# Designing a helical minibinder for a Pseudomonas DUF1934 protein

A methionine on a loop marks this site on a DUF1934 domain-containing protein from Pseudomonas. Around it lie strands and loops that mix nonpolar side chains with charged ones. The binder is a 63-residue miniprotein that meets this surface with two helices. All structures and outcomes here are computed, and none has been tested experimentally.

Target sequence: MRAHEACDGLKDKKTFIATKNGSPLFETDLITVDNQSTYIIIEGSYRLGFREGQSIRLVIDRSTPDGEQTFVPNQRLREVFYLSMAGKHYAKAGTFNSTLDNINLKYRLNFKLTFNTHAEDIEVDLVIP

Starting binder: MSEEDRELVEILEKIGSAIFLILYEREREKARRGESEDDEIDIILYAILQILKNIIDAIEEAN

Structure prediction before any mutation:
Amino acid sequence: MRAHEACDGLKDKKTFIATKNGSPLFETDLITVDNQSTYIIIEGSYRLGFREGQSIRLVIDRSTPDGEQTFVPNQRLREVFYLSMAGKHYAKAGTFNSTLDNINLKYRLNFKLTFNTHAEDIEVDLVIP
Amino acid sequence: MSEEDRELVEILEKIGSAIFLILYEREREKARRGESEDDEIDIILYAILQILKNIIDAIEEAN
């Protein structure tokens, strides 16, 4: 077992990487997970309290099948919410890929979504190990 | 850029950051309660936040 290597410590870390139109938006390990009975709320936050402050929050039903799906607001991946100094924006369309281990509370999500007010794509790759 | 402009941007950024944090916490609480509706406080705070951002952007673009 490689339990003594630094790489093992990285396996236990939450990750949250966001890009906008292919360019870096933010990357953070300030990630919260709210495990509700029928859905999960996951949020990545970056430089809160500064002008660059941003957060992306998603709500996903625990019953969401594993794999790639089309994003439809208020279904499965119910909402994706982006907050910045410019205000708040909700995802309107796109695709996502998720794997939900509801027994161990371990989640992987990757999505590419178009937001209403920007007509631009935001991609997120996140892991809750 | 003038010293006055730099000082003004710094103050506006602190005010904007405080408003952003208030909105951030309010939005988190709404999500935990399964709600998304804005009340009048939210509407006013988002409007102020947008005004501050626009002012900061304008000052920085002029320089």

Each candidate applies one or more swaps to the running best, initially the starting binder. Swaps always refer to binder residues.

## 1. E60Q

Binder E60, on helix 2, forms a salt bridge with target R51. E60Q is likely to be neutral for binding relative to the running best, which stays unchanged. The uncharged glutamine has no lasting contact with the target. The bridge seems dispensable, perhaps because binder E13 also pairs with that arginine.

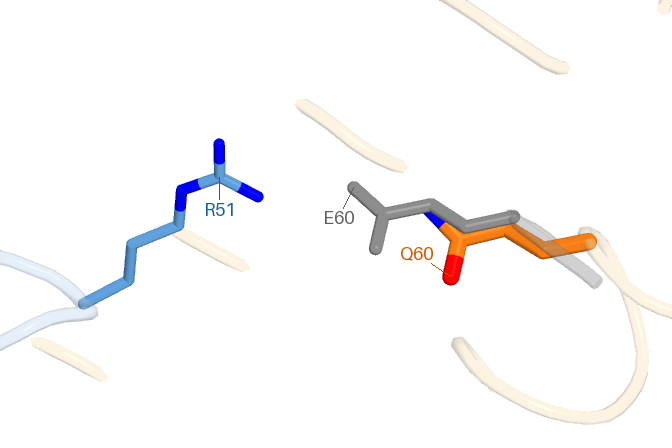
E60Q beside target R51, with the old side chain in gray, the new one in orange and target residues in blue. Only one of the repeated predictions is pictured each time, with dashes for its possible hydrogen bonds; the text goes by what most predictions agree on, which may be fewer bonds.

## 2. I56Y

Binder I56, on helix 2, only grazes target R51. With I56Y, the binder is predicted to perform like the running best, and the swap is not kept. The tyrosine lies against the arginine and hydrogen-bonds to it. That bond may be worth little where water can offer the same.

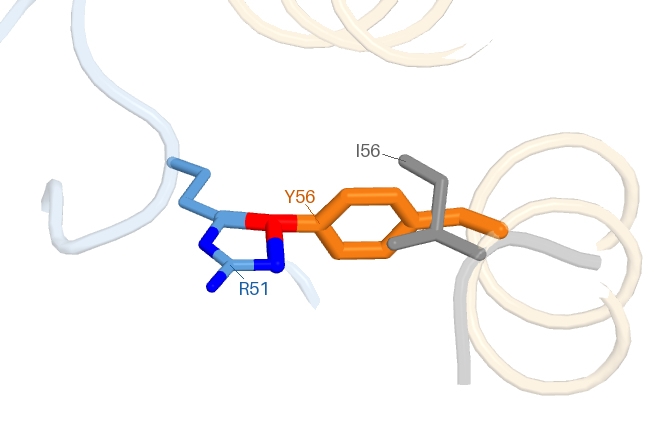
I56Y with target R51.

## 3. E27F

Binder E27, on helix 1, rests against target F81, forms a salt bridge with target K88 and has a backbone hydrogen bond with target R57. Built from the running best, the E27F variant is predicted to be much the weaker binder and is dropped. It cannot be placed reliably on the target. A bulky, uncharged ring probably suits this basic patch poorly.

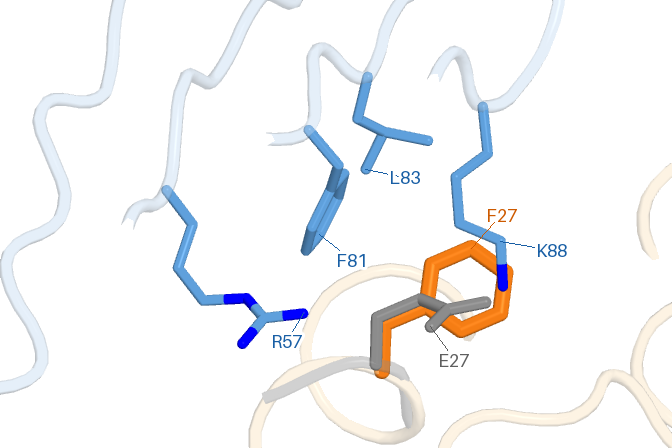
E27F with target R57, F81, L83 and K88.

## 4. E60S

E60S puts a small polar residue in place of the glutamate that pairs with target R51. The prediction: no real change in binding, so E60 stays. Serine makes no persistent target contact, which supports the idea that this salt bridge contributes little.

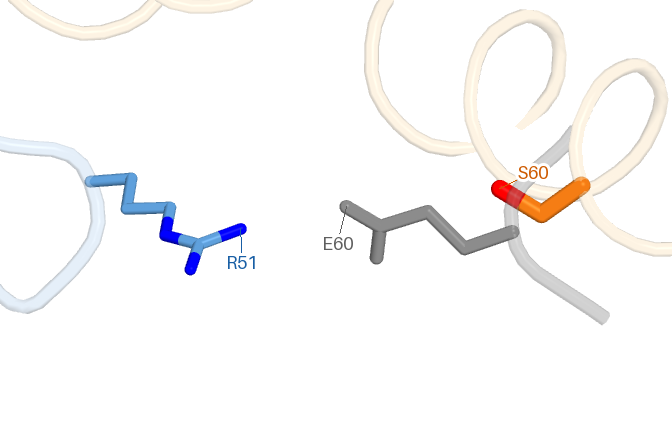
E60S with target R51.

## 5. R32L

Binder R32, on helix 1, forms a salt bridge with target D34. The model suggests that R32L leaves affinity about where it was, and the swap is not adopted. Leucine rests against the aspartate without pairing with its charge, so this bridge also looks optional.

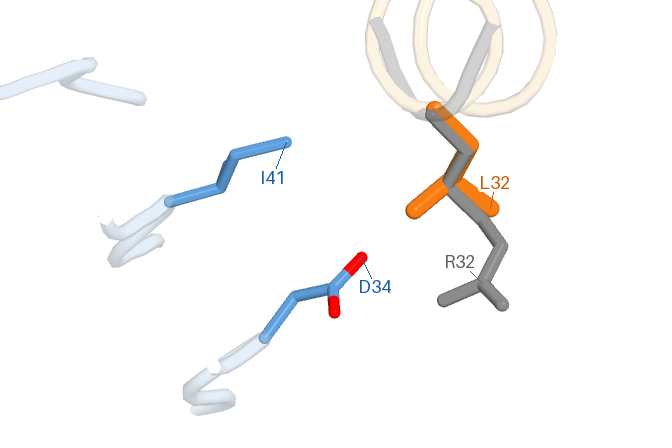
R32L with target D34 and I41.

## 6. L21F, Y24L and E60Q

Binder L21, on helix 1, sits against target L48 and G49. Nearby, binder Y24 hydrogen-bonds to target E43 and S45 and contacts E43, L48, S55 and L83. Binder E60 pairs with target R51.

Carrying L21F, Y24L and E60Q, the modelled complex appears far less stable than the running best, and the set is discarded. F21 now meets target R47, L24 keeps only target L83, and Q60 hydrogen-bonds to target R51. Since E60Q alone was neutral, suspicion falls on the lost tyrosine bonds or the added bulk at 21, which this candidate cannot separate.

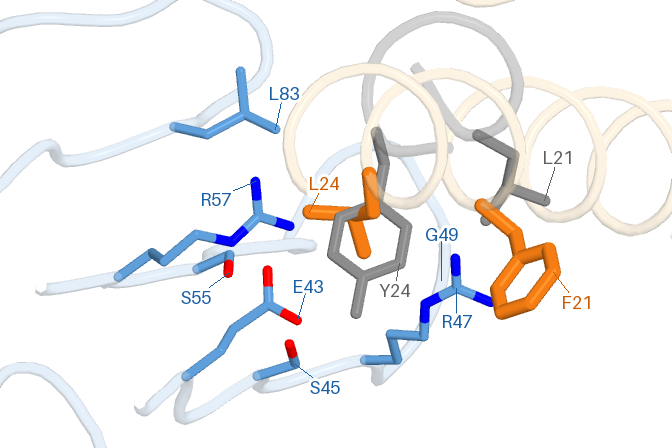
Y24L and L21F with target E43, S45, R47, G49, S55, R57 and L83.

## 7. E27D

E27D shortens the binder glutamate that contacts target R57, F81 and K88 by one carbon, keeping its charge. The swap is likely to be very detrimental to binding and is rejected. No reliable bound arrangement emerges. Charge alone seems insufficient: glutamate's reach may be needed, and aspartate is also less favorable in a helix.

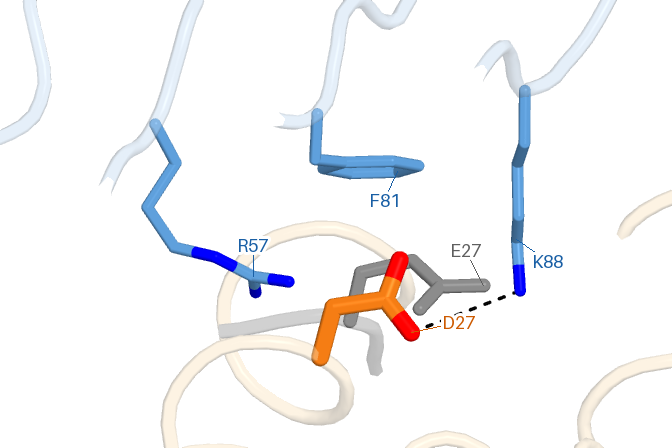
E27D with target R57, F81 and K88.

## 8. F20L

Binder F20, on helix 1, lies against target L48, G53, Q54, L83, S84 and M85. With F20L, the binder is predicted to outperform the running best and takes its place.

Leucine keeps target G53, L83, S84 and M85. Binder S17 gains a hydrogen bond to the backbone of target F50, and binder R32 gains a backbone hydrogen bond with target Q36, although binder Y24 loses its bond to target S45. A smaller nonpolar side chain may let the helix settle more comfortably.

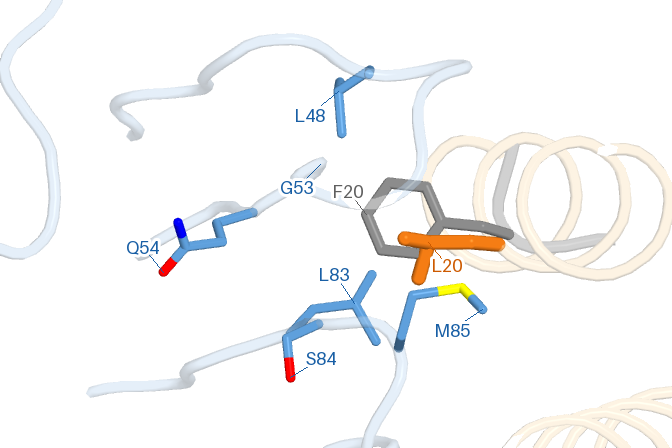
F20L with target L48, G53, Q54, L83, S84 and M85.

## 9. A31G

Binder A31, on helix 1, rests against target R57. The A31G variant, built on the F20L design, is predicted to be the weaker binder, so alanine stays. Glycine makes a backbone hydrogen bond with target Q36 but gives up the arginine contact. Losing the methyl group probably costs both packing and helix stability.

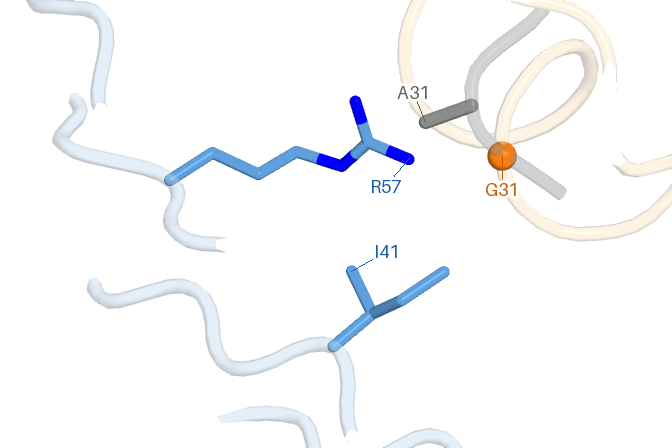
A31G with target I41 and R57.

## 10. K53Y

Binder K53, on helix 2, touches target A86. The prediction for K53Y: a much worse binder, and the running best stands. The tyrosine lies against target R51 and M85, while binder S17 loses its hydrogen bonds to the backbone of target F50 and R51. In this setting, the ring may shift the binder off that loop.

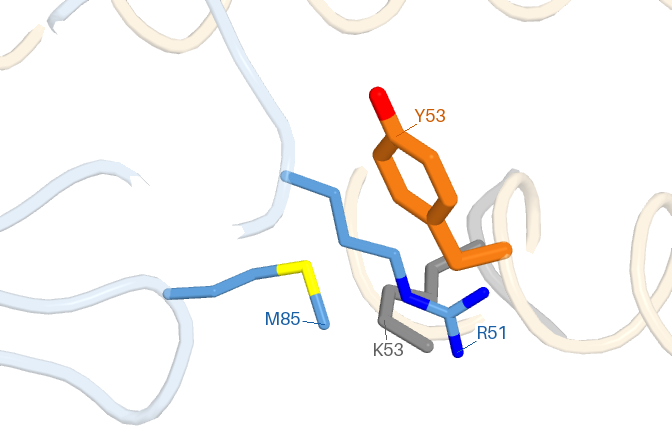
K53Y with target R51 and M85, the old binder superimposed on the new pose.

## 11. A31E, K53L and I56W

Binder A31 contacts target R57, binder K53 touches target A86, and binder I56 brushes target R51. The model suggests that A31E, K53L and I56W together leave affinity far lower than before, and none is kept.

E31 still meets target R57 but sits near the like charge of target E79. L53 has no lasting contact, and W56 lies against target R51. The backbone hydrogen bonds involving binder E27 and R32 disappear. Repulsion at 31 is plausible, though no swap is isolated.

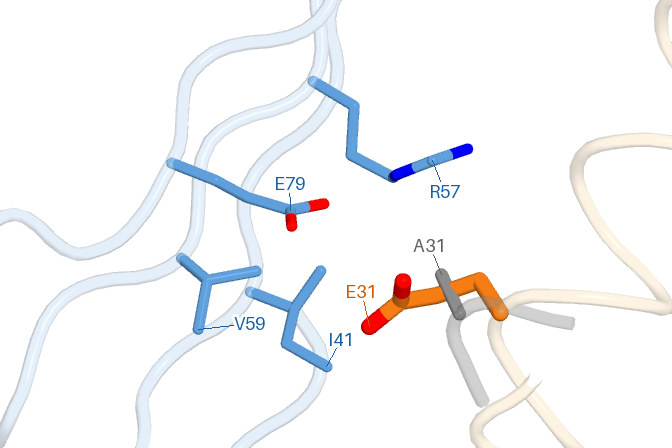
A31E with target I41, R57, V59 and E79.

## 12. L8K, K53Y and D57M

Binder L8, on helix 1, and D57, on helix 2, have no persistent target contacts, while binder K53 touches target A86. Carrying L8K, K53Y and D57M, the modelled complex appears more stable, and this candidate becomes the running best.

K8 makes no lasting contact, and M57 just grazes target R51. Y53 now covers target M85 and A86, and binder S17 keeps its hydrogen bonds. K53Y alone fared much worse, so the accompanying swaps may let the ring sit differently. The contacts do not show which one matters.

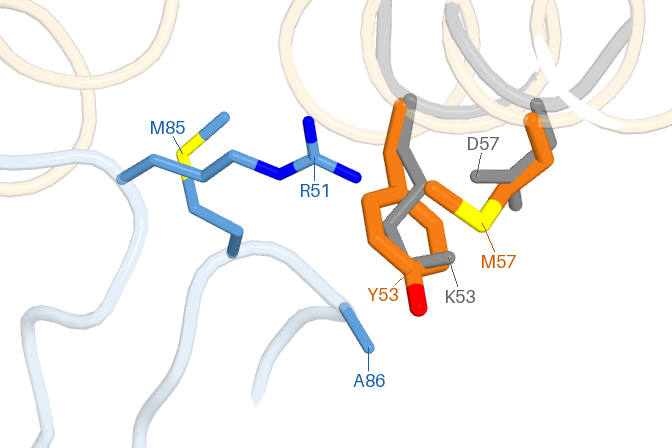
K53Y and D57M with target R51, M85 and A86.

## 13. G16M, L20F and R28N

On helix 1, G16 brushes target M85, L20 sits against target G53 and L83 through M85, and R28 lightly touches target T32, E43 and R57. Together, G16M, L20F and R28N are likely to be detrimental to binding and are set aside.

M16 contacts target M85, F20 adds target L48, and N28 hydrogen-bonds to target E43. However, binder S17 trades its bonds to the target F50 and R51 backbone for a bond to that of G49. Restoring phenylalanine may undo the gain of candidate 8, though the other swaps could contribute.

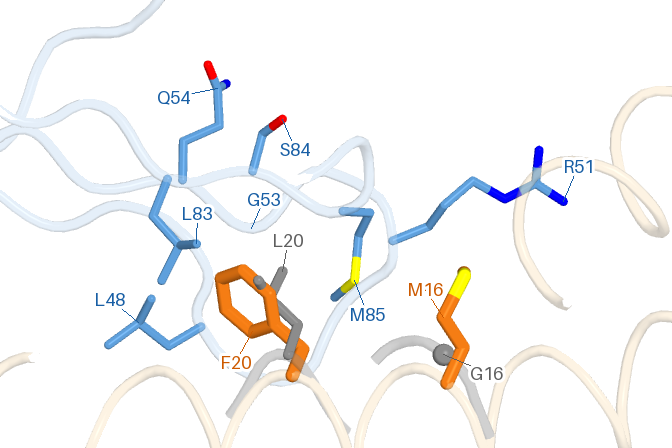
L20F and G16M with target L48, R51, G53, Q54, L83, S84 and M85.

## 14. Y24V

Binder Y24 hydrogen-bonds to target E43 and lies against E43, S45, L48 and S55. With Y24V, the binder is predicted to underperform the running best, so tyrosine stays. Valine contacts only target L48 and L83. Like leucine in candidate 6, it probably lacks the reach and hydroxyl needed to engage the polar strand residues.

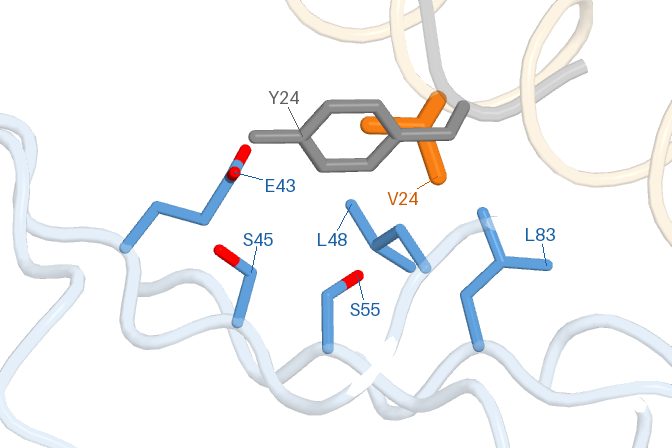
Y24V with target E43, S45, L48, S55 and L83.

## 15. L49R

Binder L49, on helix 2, sits against target M85. Built from the running best, the L49R variant is predicted to bind far more weakly and is dropped. Arginine contacts target M85 and A86 and hydrogen-bonds to the M85 backbone, but binder Y53 loses target A86. The new bond probably cannot repay placing a charge against this nonpolar patch.

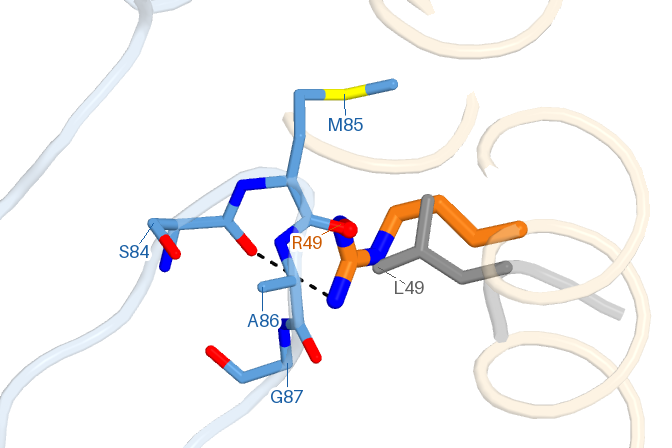
L49R with target S84, M85, A86 and G87.

## 16. L20N

Binder L20 nestles against target G53, L83, S84 and M85. The prediction for L20N: a much worse binder, so leucine remains. The model finds no dependable placement on the target. Asparagine is close to leucine in size but polar, which suggests that this spot needs a hydrophobic side chain.

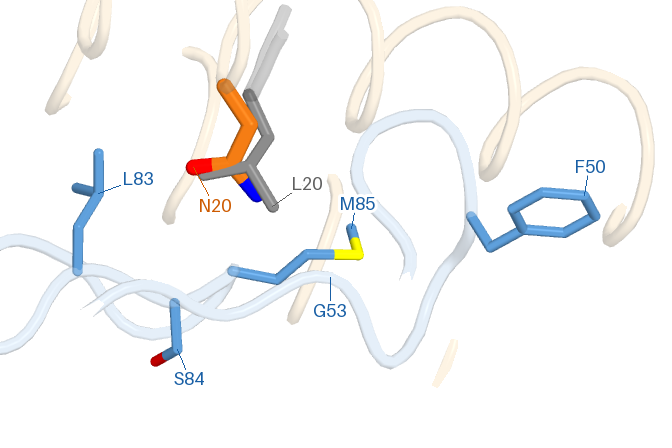
L20N with target F50, G53, L83, S84 and M85.

## 17. Y24F, E27W and L49F

Binder Y24 hydrogen-bonds to target E43, binder E27 pairs with target K88, and binder L49 contacts target M85. The model suggests that Y24F, E27W and L49F together leave affinity far lower, and they are rejected. The binder's placement is too uncertain to read contacts from. Given the other swaps at 27, E27W could suffice to explain this, but the effects cannot be separated.

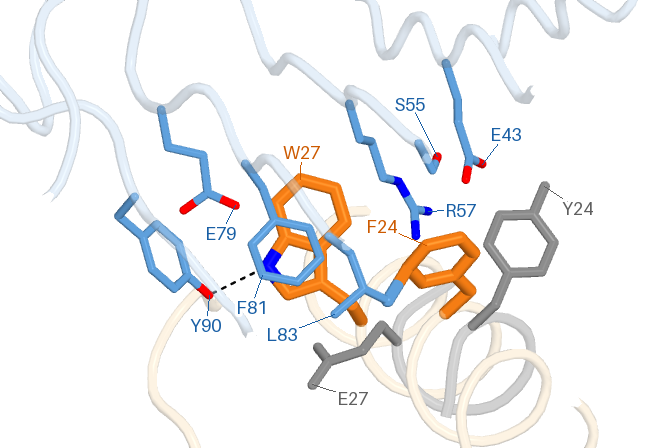
Y24F and E27W with target E43, S55, R57, E79, F81, L83 and Y90.

## The best design

Candidate 12 is the overall best, carrying L8K, F20L, K53Y and D57M. It is predicted to bind far better than the starting binder, with a confidently modelled interface.

Final binder: MSEEDREKVEILEKIGSAILLILYEREREKARRGESEDDEIDIILYAILQILYNIIMAIEEAN

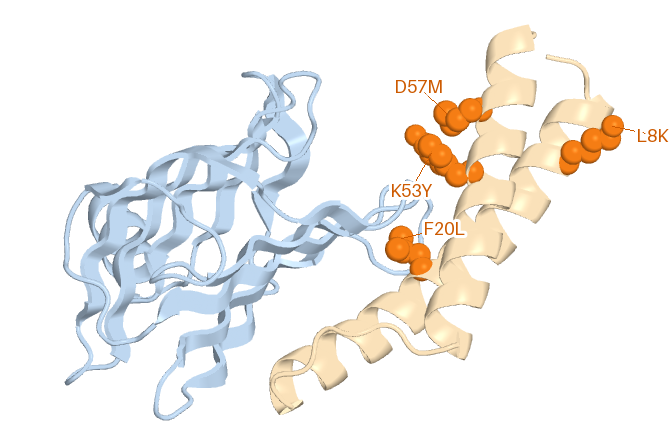
The final complex, with the target in pale blue, the binder in pale orange and side chains that differ from the start as orange spheres.

## What this target wants

The predictions favor nonpolar packing around target L83 and M85. Leucine does best among the residues tried at binder position 20, and leucine at 49 beats arginine. Tyrosine at 53 is favored only alongside L8K and D57M.

Along helix 1, they favor tyrosine at 24 to reach target E43, glutamate at 27 to reach target K88, and alanine at 31 against target R57. Hydrogen bonds from binder S17 to the target F50 and R51 backbone accompany the better designs, though that serine was never swapped.

Binder positions 32, 56 and 60 tolerate the single swaps tried. The predictions argue against aspartate or aromatics at 27, shorter aliphatic residues at 24, glycine at 31, a polar residue at 20 and a positive charge at 49, even where a swap adds a hydrogen bond.